Design review of a minibinder against a Bacillota ArsR-type protein

The starting design was a helical minibinder of 74 residues, modelled against an HTH arsR-type domain-containing protein from Bacillota. All structures and binding outcomes described here were estimated by computation, and none was measured.

Target sequence: MSEAICDIRCFDSEKVETVQAELAAHNTFAISQLFKVLSDERRFKILYALTKQEQLCVCDLALIIGASVATTSHHLRALSKLSILTHEKVGKMVYYQLDNPVIEQLVLDAVAPEKEVVTYG

Starting binder sequence: GLKELIEFLEEILEDDDDEDVEFALIFQAVMEEMEEEDEELQKLKEKLTKAYDSGDISKDLIREIVSILERKAQ

Predicted complex (target, then binder):
């Protein structure tokens, strides 16, 4: 293996600087964190359910995702601390709502591959 | 299961967050797991229900619940 590193400059500085400037206009760390939120299957199911129903209580969500109320509550607290969900107390029940348009759109886009496949084919 | 409930309650004990929503979550999580006919658990459910109805579940009560659940999980 005689050649591992090219001694010739292999980048276009104008392209590099252009993209770097465009990246600087975005909070790329915060955007990356949104995708980490979506990577947990149970959190994704919670978020999806709340794109389909205006509000759901913790018991509804636990049944929907097939988890205990304790596990579901853990995820709901985490999502609320990230300001992705809001809640409203109605009597003794607490209802959760999705309150993040970026997350909502990401979830809806993620489940649309069948529609793309159908329209493609 | 009981281990998931204990972990959830311990998270709440370490946190100083949204107490109103936390009370509803504590109540529903405990009531789900404590459908046993054990007399100790029934008394605990009654105590929790009274606390929840009054609008305040104390950290001392949460610690009492954790202690009882830890014994039953062993």

The binder's first helix lay along the target helix running from V69 to K81. Binder E4 hydrogen-bonded to target S68 and T71, L5 touched target A70, and F8 rested against target A70, S73 and R77. Binder E11, D15 and E22 formed salt bridges with target R77, and D15 also paired with target K81.

The second helix supplied a largely nonpolar face. Binder V21 and A24 met the target strand at V94, L25 and Q28 lay against target V58, and A29 and E32 against target V69. From the third helix, binder Y52 and D53 reached the target's loop residue K92. Each variant was made from, and compared with, the best design at that point, called the parent.

1. Mutating E to Y at position 4 and D to E at position 18 seemed, in the predictions, to diminish affinity greatly. No reliable bound arrangement emerged. In the parent, binder E4 had hydrogen-bonded to target S68 and T71, while the loop residue D18 only grazed target H87. A bulky ring may have suited those small hydroxyl side chains poorly, but the two mutations' effects could not be separated.

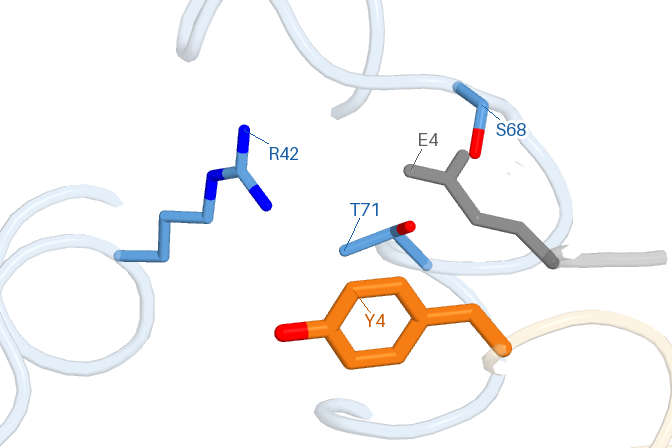
The E to Y mutation at binder position 4 is shown near target R42, S68 and T71, with the old side chain in gray, the new one in orange and target residues in blue. In every panel, a dashed line is a polar contact in that particular model; the text counts only contacts that most of the models share.

2. In silico, I to V at position 12 left affinity for the target about the same. Both side chains, on the first helix, made only marginal contact with target R77, so the lost methylene probably contributed little. The parent was retained.

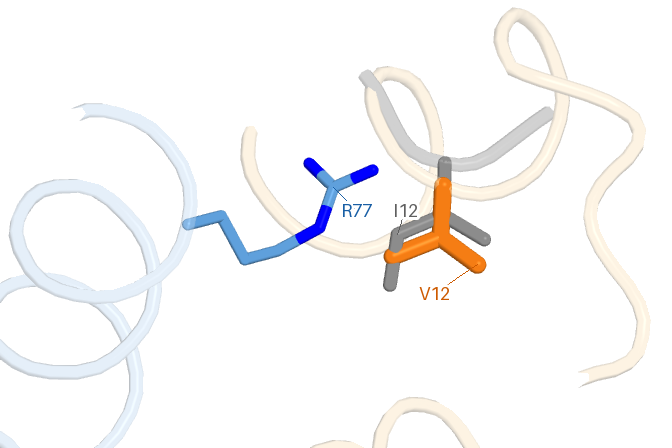
The I to V mutation at binder position 12 is shown with target R77.

3. Relative to the parent, E to Q at position 32 made the predicted interaction neither clearly stronger nor weaker. The amide kept the hydrogen bond to the target V69 backbone and the contact with that residue, but left target S68. Nearby, a hydrogen bond to the target K92 backbone passed from binder Y52 to Q28. The negative charge at position 32 appeared dispensable, and the mutation was not kept.

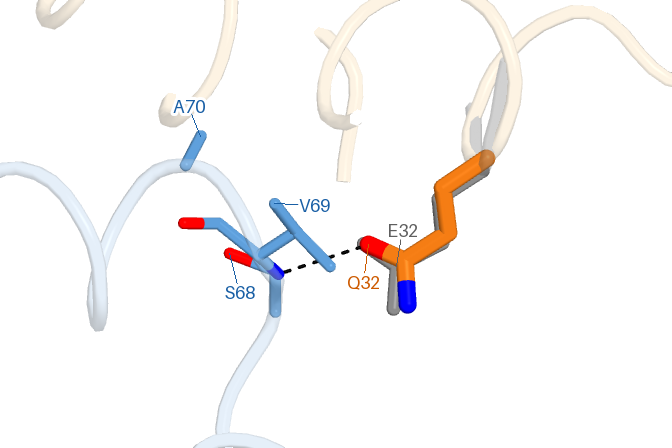
The E to Q mutation at binder position 32 is shown with target S68, V69 and A70.

4. For A to K at position 24, the modelling flagged a possible large loss of affinity. The variant could not be placed on the target with confidence. Binder A24 had sat against target V94, on the second helix's contact face. A long, charged side chain probably lacked room there, and it would have brought positive charge toward a region bearing target K89 and K92.

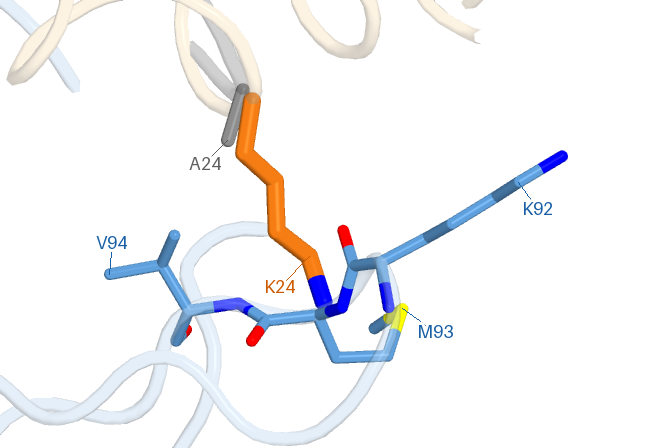
The A to K mutation at binder position 24 is laid onto the parent's pose beside target K92, M93 and V94.

5. With F to H at position 8 and Y to K at position 52, predicted engagement with the target faded sharply. No dependable complex was obtained. Binder F8 had covered target A70, S73 and R77, and Y52 had lain against target K92 and bonded to its backbone. Histidine offered a smaller, more polar ring, and lysine placed like charges together. Either could have been responsible.

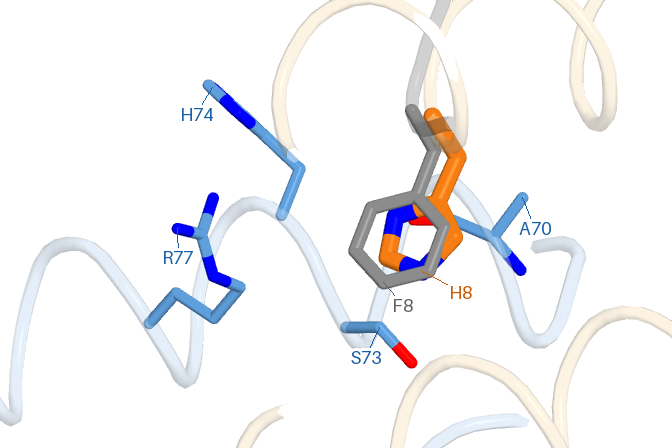
The F to H mutation at binder position 8 is laid onto the parent's pose beside target A70, S73, H74 and R77.

6. E to P at position 32 was predicted to impair binding severely. The bound position became uncertain. Proline could not reproduce the side-chain hydrogen bond to the target V69 backbone that both glutamate and glutamine had made. It also lacks a backbone amide hydrogen, so it may have distorted the binder's second helix.

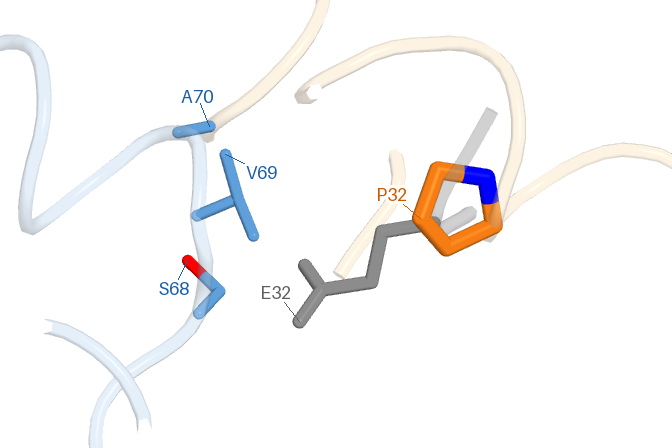
The E to P mutation at binder position 32 is shown with target S68, V69 and A70.

7. Q to H at position 28 seemed to enhance the computed affinity. Binder Q28 had touched target V58 and C59. Histidine kept C59, exchanged V58 for M93 and hydrogen-bonded to the target K92 backbone, while binder Y52 gained contact with target K89. A flat ring with polar nitrogens plausibly suited a site combining sulfur-containing side chains with exposed backbone. This variant became the parent.

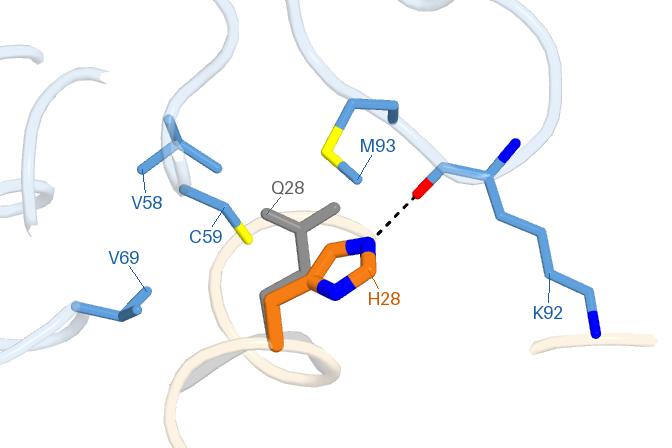
The Q to H mutation at binder position 28 is shown with target V58, C59, V69, K92 and M93.

8. In silico, Y to D at position 52 lowered affinity for the target. Aspartate formed a salt bridge with target K92, but gave up tyrosine's packing against K89 and K92 and its hydrogen bond to the K92 backbone. Binder H28 also lost contact with target M93. An exposed charge pair apparently could not replace a ring lying against the lysines' hydrocarbon stems, and Y52 stayed.

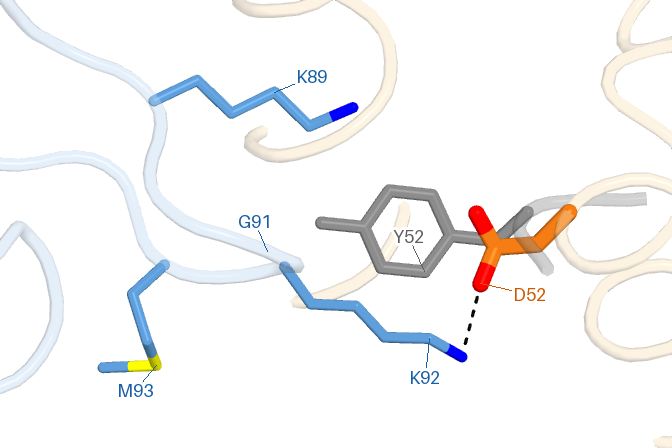
The Y to D mutation at binder position 52 is shown with target K89, G91, K92 and M93.

9. Relative to the parent, F to Y at position 8 together with A to K at position 24 made the modelled interaction far weaker. No trustworthy pose was found. The lysine beside target V94 had already produced this result alone in variant 4. Whether the target surface at A70, S73 and R77 could accept an added hydroxyl on the binder's ring therefore remained open.

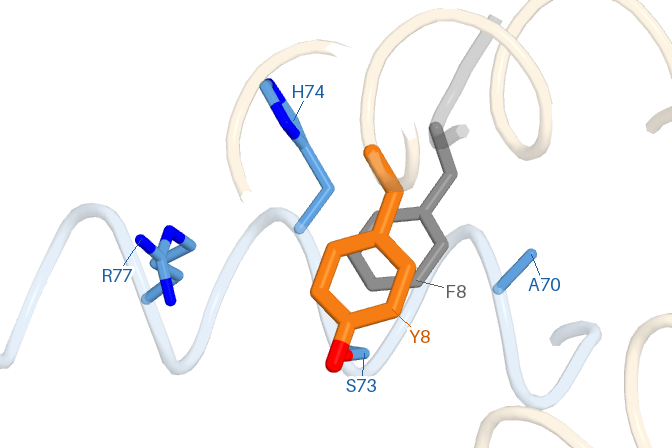
The F to Y mutation at binder position 8 is shown with target A70, S73, H74 and R77.

10. For H to F at position 28 with E to V at position 32, the prediction flagged a possible steep drop in affinity. The binder's placement was unresolved. Both mutations removed side chains that had hydrogen-bonded to target backbone, at K92 and V69 respectively. Valine is also less favorable in a helix than glutamate. These were plausible causes, but neither mutation was tested alone.

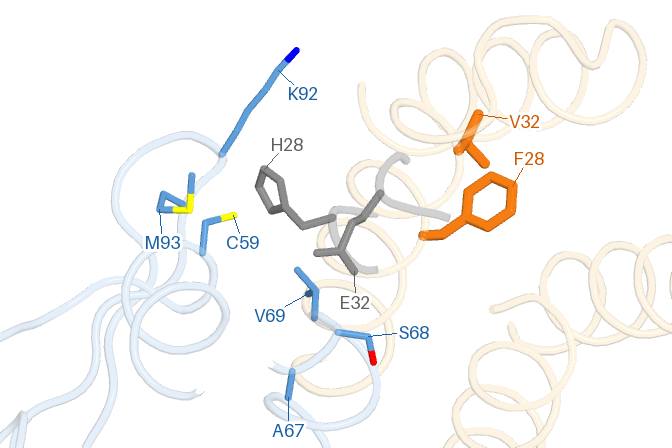
The mutations H to F at binder position 28 and E to V at position 32 are laid onto the parent's pose beside target C59, A67, S68, V69, K92 and M93.

11. With V to L at position 21, computed engagement with the target fell substantially. Binder V21 had fitted against H87 and V94 on the target strands, whereas leucine touched H87 and Y96. Binder H28 also shifted from target M93 to V58. The longer side chain may have displaced the second helix, although these modest contact changes did not fully explain so large a loss.

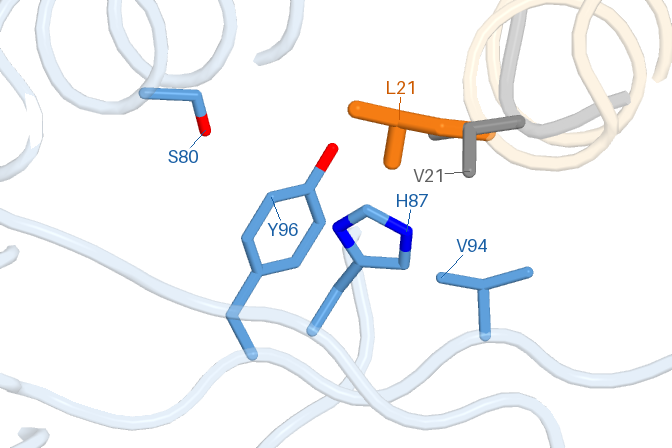
The V to L mutation at binder position 21 is shown with target S80, H87, V94 and Y96.

12. D to M at position 15 was expected to impair binding. Aspartate, in the loop after the first helix, had formed salt bridges with target R77 and K81. Methionine merely rested against K81, suggesting that this basic patch was better served by an opposite charge than by nonpolar contact. D15 was retained.

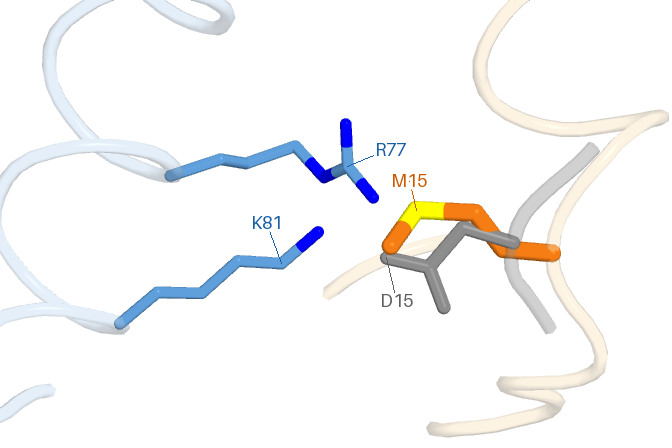
The D to M mutation at binder position 15 is shown with target R77 and K81.

13. E to A at position 4 combined with L to K at position 5 seemed to reduce predicted affinity drastically. No convincing bound model resulted. Alanine could not make the hydrogen bonds to target S68 and T71, and lysine put a charge where leucine had touched target A70. Their separate contributions were unknown.

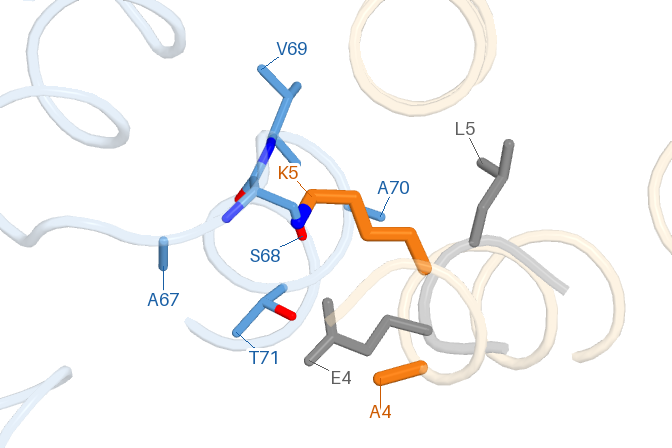
The mutations E to A at binder position 4 and L to K at position 5 are laid onto the parent's pose beside target A67, S68, V69, A70 and T71.

14. In silico, E to D at position 33 raised affinity for the target. Glutamate had only brushed target S68. Aspartate settled against S68 and V69 and hydrogen-bonded to the backbone of V69 and A70. Those residues begin a target helix, so the shorter carboxylate probably capped its free amide groups. Binder E32 gave up its own bond to that backbone and its S68 contact, and A24 left target V94. This variant, carrying H28 and D33, became the parent.

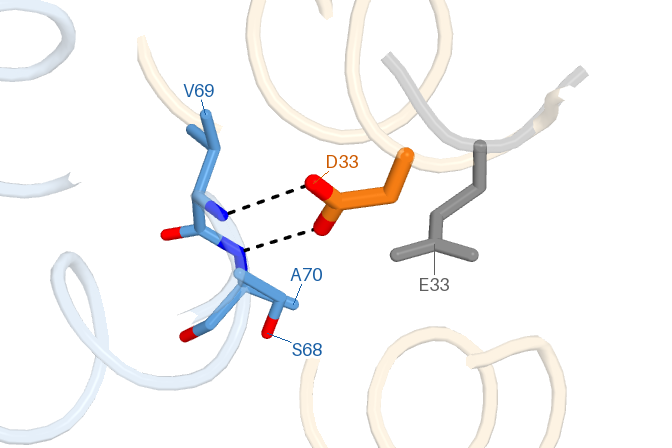
The E to D mutation at binder position 33 is shown with target S68, V69 and A70.

15. Relative to the parent, E to D at position 4 left the modelled interaction about as strong as before. The shorter acid kept the hydrogen bond to target T71 but lost the one to S68. Binder A24 regained target V94, while E11 lost its packing against target R77. Either acid length appeared adequate, and E4 stayed.

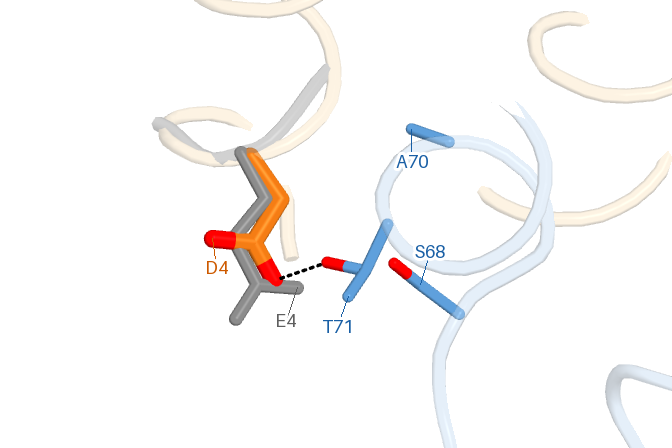
The E to D mutation at binder position 4 is shown with target S68, A70 and T71.

16. For D to Q at position 17 with E to D at position 22, the modelling flagged a possible affinity gain. Loop residue D17 had made no consistent target contact, and glutamine only skimmed target R77 and K81. On the second helix, D22 preserved the salt bridge with R77. Binder D15 traded its own R77 salt bridge for a hydrogen bond from its backbone. Less crowding of negative charge may have helped, but neither mutation could be credited alone. Both were kept.

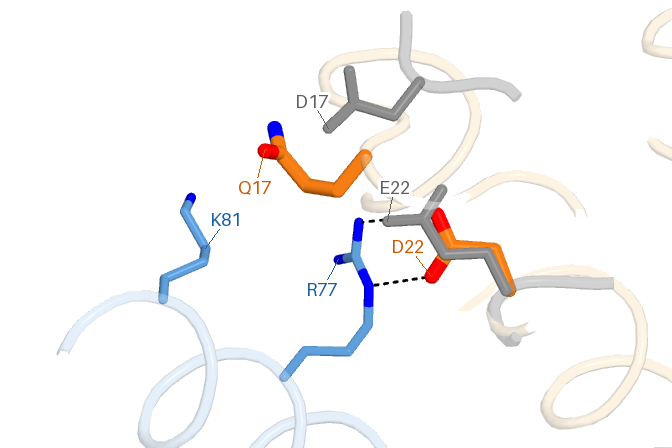
The mutations D to Q at binder position 17 and E to D at position 22 are shown with target R77 and K81.

Variant 16 was the best design overall, carrying Q17, D22, H28 and D33. It was predicted to bind far better than the starting design, with a confidently modelled interface.

Final binder sequence: GLKELIEFLEEILEDDQDEDVDFALIFHAVMEDMEEEDEELQKLKEKLTKAYDSGDISKDLIREIVSILERKAQ

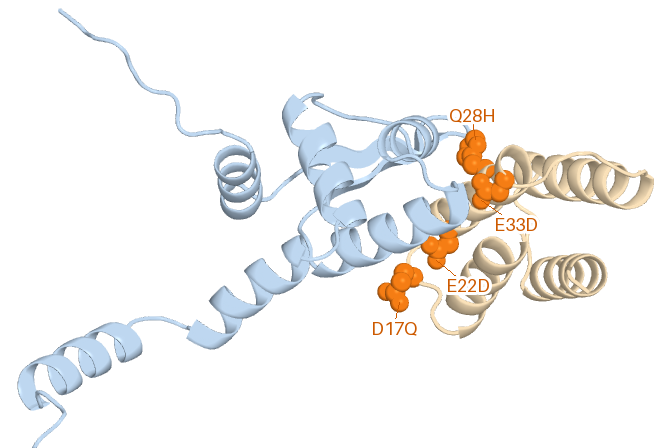
The whole final complex is shown with the target in pale blue, the binder in pale orange and the side chains that differ from the start as orange spheres.

For this target, the predictions favored a nonpolar center bordered by well-placed polar groups. Binder F8, L25 and A29 covered the target helix from V69 to R77, though their individual importance was not isolated. Facing the target strands, compact side chains were preferred, valine at position 21 and alanine at 24. Histidine at 28 and tyrosine at 52 each combined ring packing with a hydrogen bond to the target K92 backbone, and aspartate at 33 best met the backbone at target V69 and A70. Acids at binder positions 11, 15 and 22 complemented target R77 and K81, and D53 paired with target K92. Position 4 accepted either acid, position 12 isoleucine or valine, and position 32 glutamate or glutamine. The predictions argued against leucine at 21, lysine at 24, proline at 32, replacing the acid at 15 with a nonpolar residue, and trading the ring at 52 for a charge.